The target is a probable molybdenum cofactor guanylyltransferase from Fusobacteriaceae.

Target sequence: MSRYKKTAVILAGGEGSRMGHIDKAFLKYNGKTFIQCILEKVDGYEEILIVSNSPEKYKDHKIKVVEDRVKGIGPLGGIYTGLINSSYDEVLILSCDTPFQNRNFLKYLGEMSGDYKVALPVHREGREPLTALYKKSLIGDIEKLIESKMHKIAFLYDNNPVKKVDIDKLPENIDIKNGFRNINTIEELREVGGEKE

Starting binder sequence: MKEELKKILEELYEINESLYEAESSVHKLIFKAPDDGNLSKEDKEKILERLFKIDEEIDKLKAEVVKAIKKVKKLLKQ

This is the structural model for those sequences.
Amino acid sequence: MSRYKKTAVILAGGEGSRMGHIDKAFLKYNGKTFIQCILEKVDGYEEILIVSNSPEKYKDHKIKVVEDRVKGIGPLGGIYTGLINSSYDEVLILSCDTPFQNRNFLKYLGEMSGDYKVALPVHREGREPLTALYKKSLIGDIEKLIESKMHKIAFLYDNNPVKKVDIDKLPENIDIKNGFRNINTIEELREVGGEKE
Amino acid sequence: MKEELKKILEELYEINESLYEAESSVHKLIFKAPDDGNLSKEDKEKILERLFKIDEEIDKLKAEVVKAIKKVKKLLKQ
């Protein structure tokens, strides 16, 4: 089976404490943890990394886990850590907050090529920076943003080549209906039939 | 009543797109301002301070527009 010569980086840190001290990566849907659901959908990527501040929680997954190198700056830190530790130039950044992401969409991203430095999903409600491709050539720009305390990911987009991936124009075989749905509260988890466990 | 809600939704989408365009314009100015040789250091700093404030307010407006979009979409499902 062909694989995309890219790294998938799963950001497993963040706002888990807002769900009653529960690590979101280990919430369950249909008997599988969110992290299990996500790992199955990126199995076409040649390399898979998890960025977490609790690497001991992932020892049973046989996946390389790296600790976030720059703390307190939001997702930009996780992106930076993922890019630095990636063996491939193109890196999918994927949040554990979106456990229902479509495998065919992640394959679509995996098969993309071009001169862009960012492949960014866009739709009428916004952008999806945490389901997007970033190239390692961005590392220098990210370091400058960190030094300047400009931690907003969007600062990367206006000074680098960005390919906008229009969600409304995807091939018909990609059903993205729930792919960008974030699960951030216990109520949202219950609405989709998930389990706290 | 559904037709009226659909019109409101379309206008909210247009407003949201305009906010992303404004955000991009502000970011380009933020990155351009340090390189403008016609301005004093103090004037560049004042302009940058204003641009960062504008960027912050745009982020707040984007959040409010998304909340409004979600509410209208919910009403359309009823």

Every structure and outcome described here is a computed prediction, and none rests on a binding measurement.

## Design 1: positions 20, 23 and 73

Changing the binder's tyrosine 20 to tryptophan, glutamate 23 to isoleucine and lysine 73 to arginine is predicted to be neutral. Trp20 preserves aromatic packing against the target's Gly126 and Arg127. The other substitutions give up salt bridges to target Lys152 and Glu125, perhaps offset by new contacts from binder His27 and Ile30. The starting design remains the current lead.

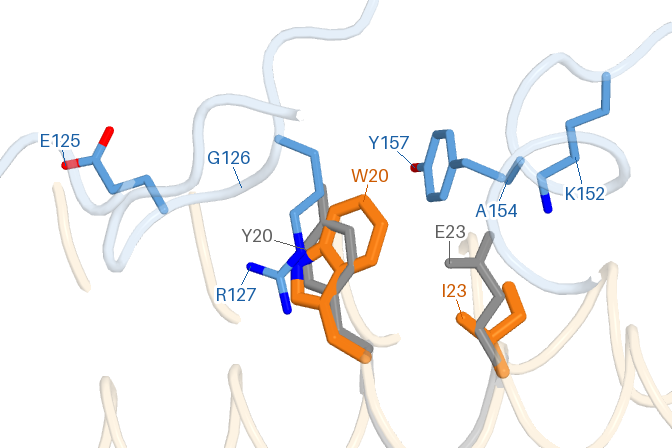
Tyrosine 20 to tryptophan and glutamate 23 to isoleucine near target Gly126, Arg127 and Lys152, with old side chains gray, new ones orange and target residues blue. Here and below, any dashes link polar atoms that lie close in one sampled model; the text follows the consensus of the predictions, so the two can differ.

## Design 2: positions 1, 17 and 70

Methionine 1 to serine, glutamate 17 to lysine and lysine 70 to histidine together leave the prediction essentially unchanged. Positions 1 and 17 make no lasting contact before or after, and a new hydrogen bond from His70 to target Glu125 brings no evident advantage.

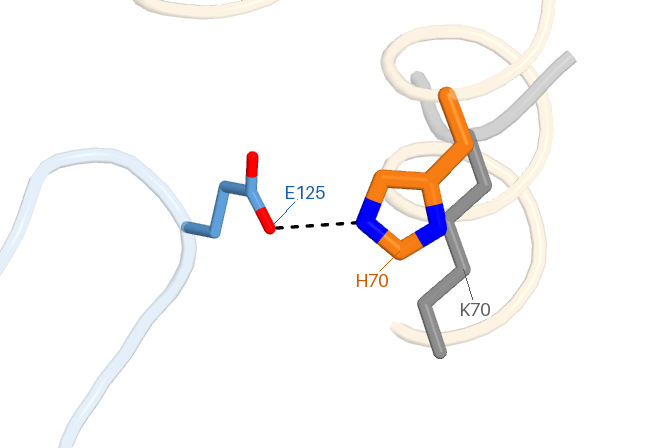
Lysine 70 to histidine beside target Glu125.

## Design 3: positions 13, 23 and 28

Tyrosine 13 to glutamine, glutamate 23 to glutamine and lysine 28 to histidine are predicted to be tolerated. Gln13 still lies against target Arg124 and adds a hydrogen bond to Glu125, while His28 bonds to target Asn159. Uncharged Gln23 forfeits the salt bridge to Lys152. Binder Ile30 takes over from Phe31 against the target's Met150 and Phe155.

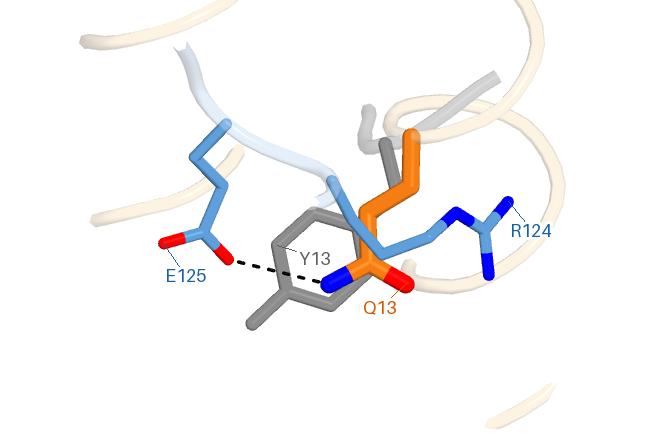
Tyrosine 13 to glutamine with target Arg124 and Glu125.

## Design 4: positions 6, 17 and 70

Neither gain nor loss is predicted for lysine 6 to arginine, glutamate 17 to lysine and lysine 70 to histidine. Positions 6 and 17 stay clear of the target. His70 again bonds to target Glu125, and binder Glu23 picks up a salt bridge to Arg127.

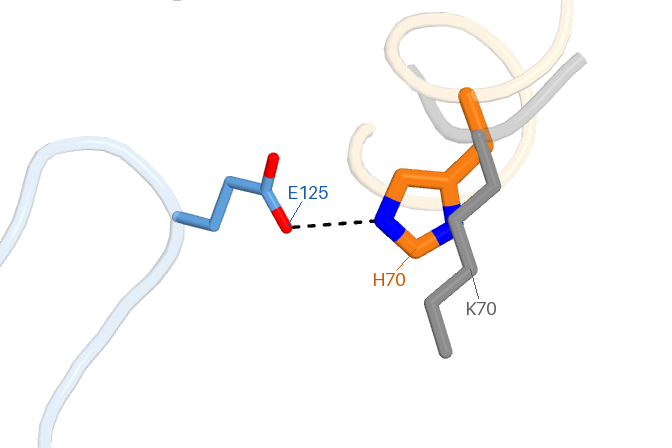
Lysine 70 to histidine, shown with target Glu125.

## Design 5: position 14

Glutamate 14 to methionine is predicted to be harmless. Either side chain only grazes target Arg124, which probably explains why the charge matters little here.

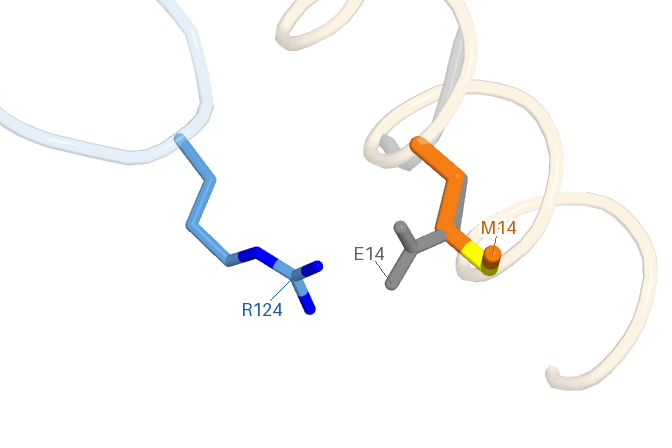
Glutamate 14 to methionine near target Arg124.

## Design 6: positions 18, 20 and 45

With serine 18 to asparagine, tyrosine 20 to threonine and glutamate 45 to lysine, the binder comes out level in the prediction. Positions 18 and 45 do not engage the target. The short Thr20 loses the ring's packing on target Gly126 and Arg127, suggesting that this contact is dispensable, at least when binder His27 and Ile30 gain contacts elsewhere.

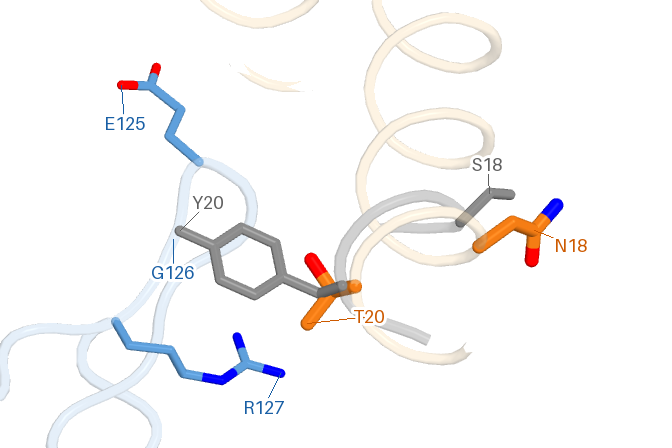
Tyrosine 20 to threonine and serine 18 to asparagine, with target Glu125, Gly126 and Arg127.

## Design 7: positions 20, 31 and 55

Tyrosine 20 to histidine, phenylalanine 31 to tyrosine and aspartate 55 to alanine give a predicted loss. His20 keeps contact with target Arg127 but not Gly126. Tyr31 leaves the hydrophobic Met150 and Phe155 to rest on Leu145 and hydrogen-bond to Asp141, and Ala55 cannot pair with target Lys152. The lost packing and the lost salt bridge are both plausible causes.

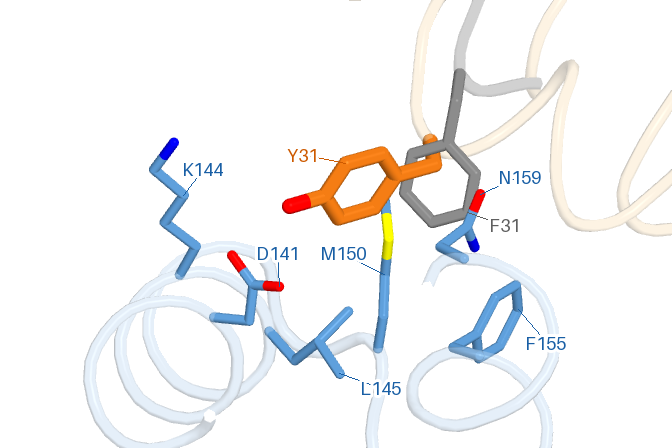
Phenylalanine 31 to tyrosine among target Asp141, Leu145, Met150, Phe155 and Asn159.

## Design 8: positions 16, 23 and 59

The combination of asparagine 16 to serine, glutamate 23 to glutamine and aspartate 59 to glutamate is predicted to be neutral. Ser16 lacks the asparagine's hydrogen bonds to the target backbone at Arg124 and Glu125. Gln23 releases target Lys152, but Glu59 retains its salt bridge and binder His27 adds a hydrogen bond to that lysine.

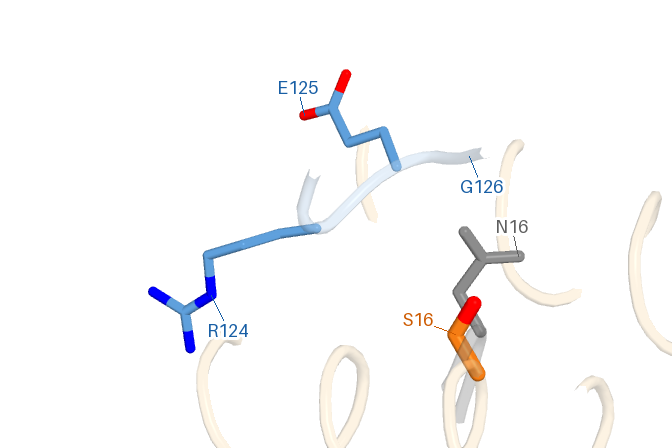
Asparagine 16 to serine beside target Arg124, Glu125 and Gly126.

## Design 9: position 66

Valine 66 to leucine is predicted to be beneficial. Valine scarcely reaches target Glu125, whereas the longer leucine packs against it, probably using the nonpolar stem of the glutamate. Elsewhere, binder Lys62 no longer sits near the like-charged target Lys152, and binder His27 bonds to that residue. This design becomes the current lead.

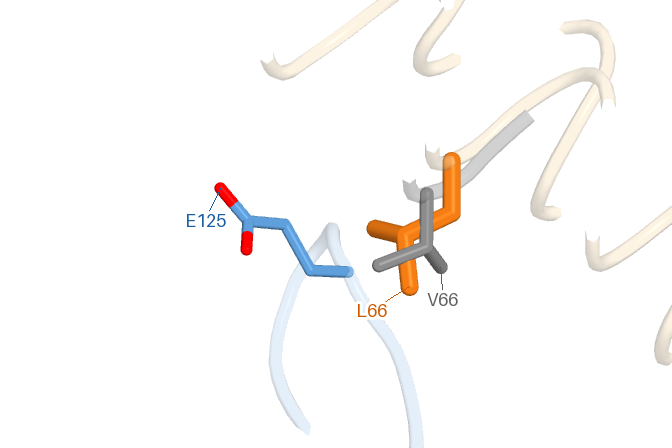
Valine 66 to leucine next to target Glu125.

## Design 10: position 70

On its own, lysine 70 to histidine is predicted to make no real difference. The hydrogen bond to target Glu125 returns, and binder Glu14 pairs with Arg124. Such polar contacts may merely replace equally good ones with water.

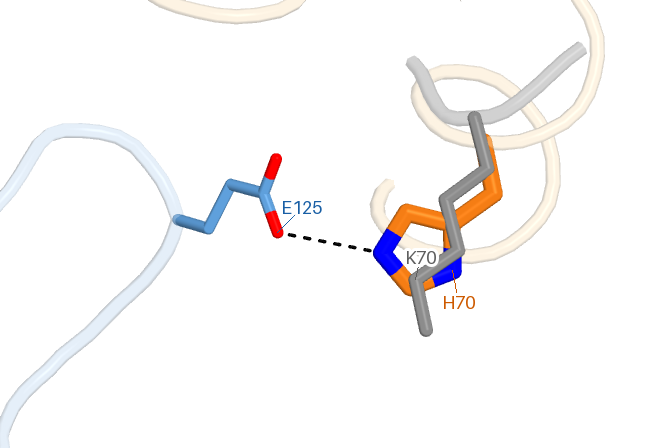
Lysine 70 to histidine and the target's Glu125.

## Design 11: positions 17, 29 and 34

Glutamate 17 to lysine, leucine 29 to alanine and proline 34 to methionine come out ahead in the prediction. Lys17 drops a salt bridge that Glu17 makes to target Arg127 in the current lead, and binder Glu23 takes up that arginine. Position 29 stays out of contact. Unlike the proline, Met34 reaches target Met150, while binder Ile30 settles on Phe155. Broader hydrophobic coverage is a likely explanation, although no substitution can be credited alone. All three are carried forward in the new current lead.

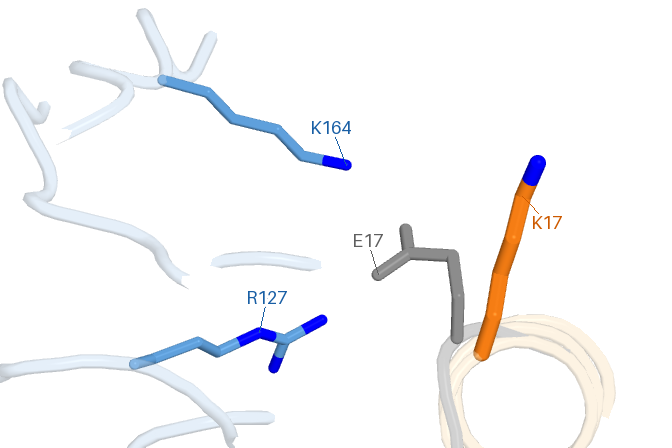
Glutamate 17 to lysine with target Arg127 and Lys164.

## Design 12: positions 45, 67 and 74

Glutamate 45 to lysine, lysine 67 to alanine and lysine 74 to arginine are predicted to be harmless. None of these second-helix positions holds a contact with the target, before or after.

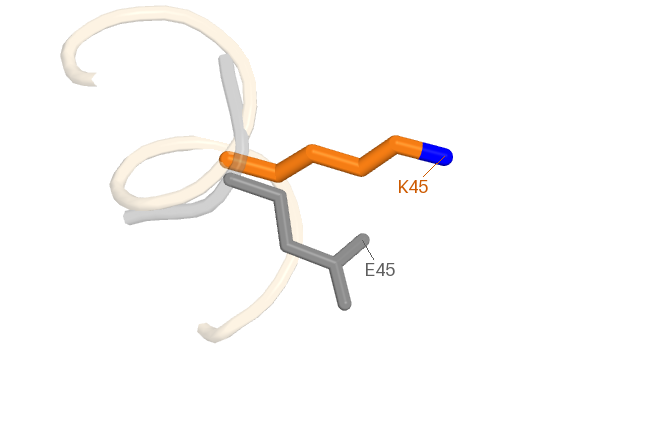
Glutamate 45 to lysine, with no target residue near enough to draw.

## Design 13: positions 10, 31 and 55

A large predicted loss follows glutamate 10 to leucine, phenylalanine 31 to methionine and aspartate 55 to serine. Salt bridges to target Arg124 and Lys152 disappear along with the two acids. Met31 retains only Asn159 from a target patch that, under the phenyl ring, also includes Leu145, Met150 and Phe155. The damage may be cumulative.

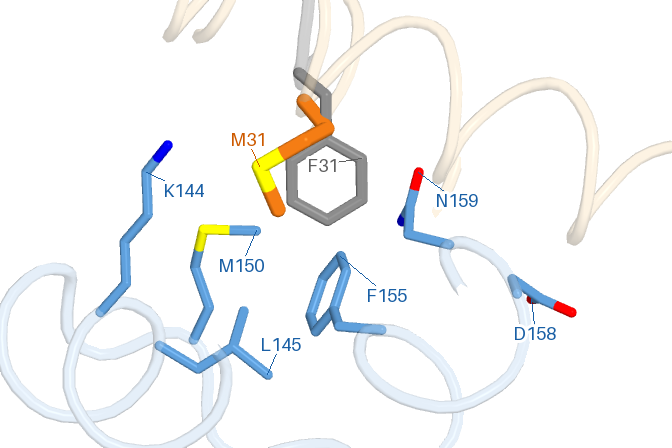
Phenylalanine 31 to methionine facing target Leu145, Met150, Phe155 and Asn159.

## Design 14: position 27

Histidine 27 to arginine is predicted to be very damaging. The histidine packs on target Ala154, Phe155 and Asp158 and hydrogen-bonds to both Lys152 and Asp158. Arginine keeps the packing, forms a salt bridge with Asp158 and bonds to the Ala154 backbone, but loses Lys152; binder Glu23 also lets go of Arg127. The contacts do not fully explain so large a loss, though a long cation may fit poorly beside Lys152.

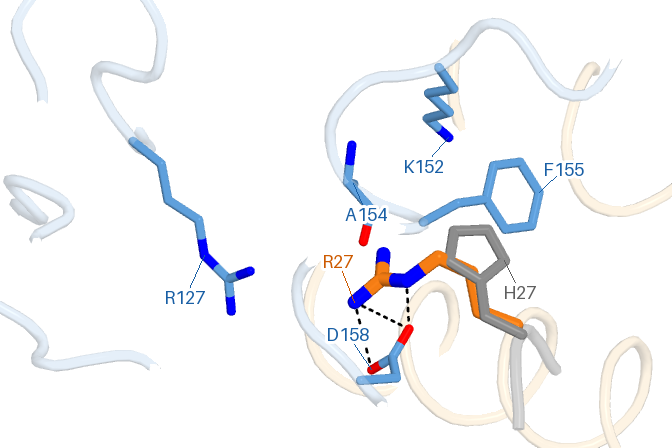
Histidine 27 to arginine among target Lys152, Ala154, Phe155 and Asp158.

## Design 15: positions 23, 27 and 73

Glutamate 23 to isoleucine, histidine 27 to asparagine and lysine 73 to threonine fall far behind in the prediction. Ile23 forfeits salt bridges to target Arg127 and Lys152, and Thr73 the one to Glu125. Asn27 holds Phe155 and Asp158 but misses Ala154 and Lys152. Because design 1 tolerates Ile23 and the loss of the Glu125 salt bridge, position 27 is the main suspect, though the backgrounds differ.

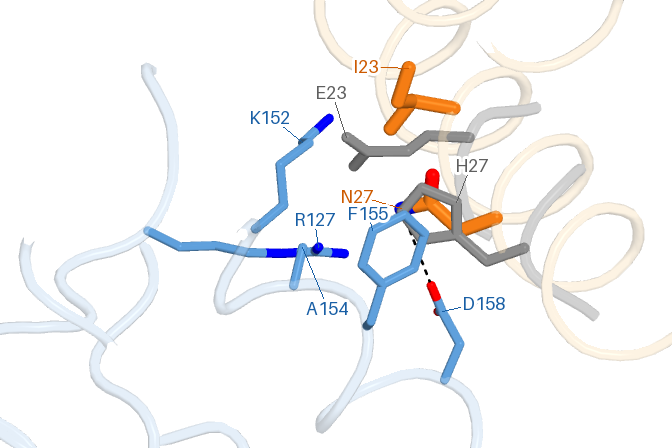
Histidine 27 to asparagine and glutamate 23 to isoleucine, with target Arg127, Lys152, Phe155 and Asp158.

## Design 16: positions 10, 52 and 55

Glutamate 10 to aspartate, phenylalanine 52 to proline and aspartate 55 to lysine are predicted to be severely deleterious. The binder can no longer be placed reliably, so its new contacts are unknown. The original residues engage target Arg124, Met150 with Phe155, and Lys152, respectively. Proline may disrupt the second helix, and Lys55 would be expected to repel Lys152.

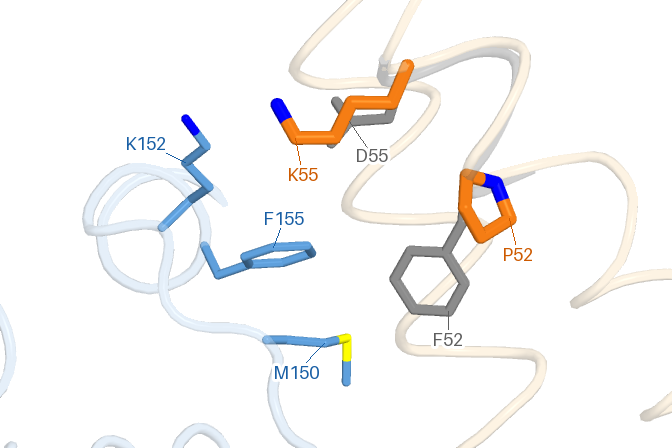
Aspartate 55 to lysine and phenylalanine 52 to proline, with target Met150, Lys152 and Phe155.

## Design 17: position 27

Histidine 27 to valine is predicted to be harmful. Valine still packs on target Phe155 and Asp158, but loses Ala154 and cannot hydrogen-bond through its side chain. Binder Lys62 also ends up near the positive Arg127 and Lys152 of the target. Nonpolar contact alone appears insufficient here.

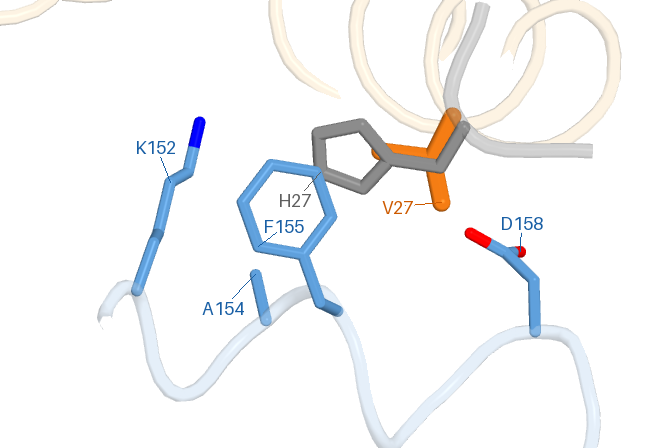
Histidine 27 to valine among target Lys152, Ala154, Phe155 and Asp158.

## What the target favors

Design 11 is the best overall, with a confidently modelled interface and a large predicted gain over the start. It carries Lys17, Ala29, Met34 and Leu66.

Final sequence: MKEELKKILEELYEINKSLYEAESSVHKAIFKAMDDGNLSKEDKEKILERLFKIDEEIDKLKAEVLKAIKKVKKLLKQ

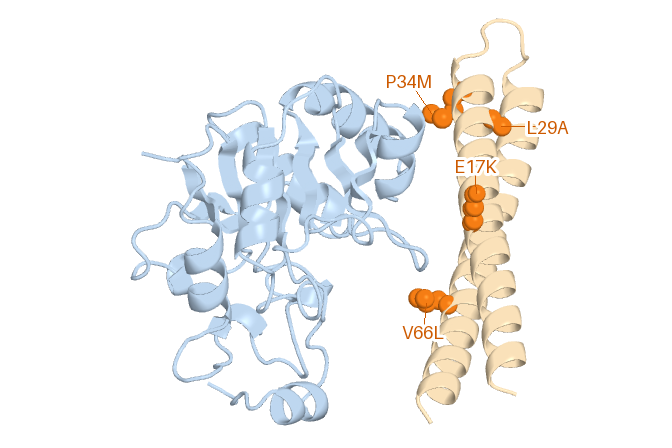
The final complex, with the target pale blue, the binder pale orange and side chains that differ from the start as orange spheres.

The predictions most clearly favor histidine at binder position 27, where a compact ring can both pack and hydrogen-bond between target Lys152 and Asp158. They also favor leucine over valine at 66, against target Glu125. Evidence from combined substitutions supports hydrophobic cover of the target's Met150 and Phe155 by Ile30, Phe31, Met34 and Phe52, and acids at binder positions 55 and 59 for Lys152 and at 10 for Arg124.

Binder positions 13, 16, 20 and 70 appear permissive, and extra polar contacts alone bring little. The predictions argue against replacing His27, against giving up Phe31 and Asp55 together, and against combining a proline in the second helix with a positive charge facing target Lys152.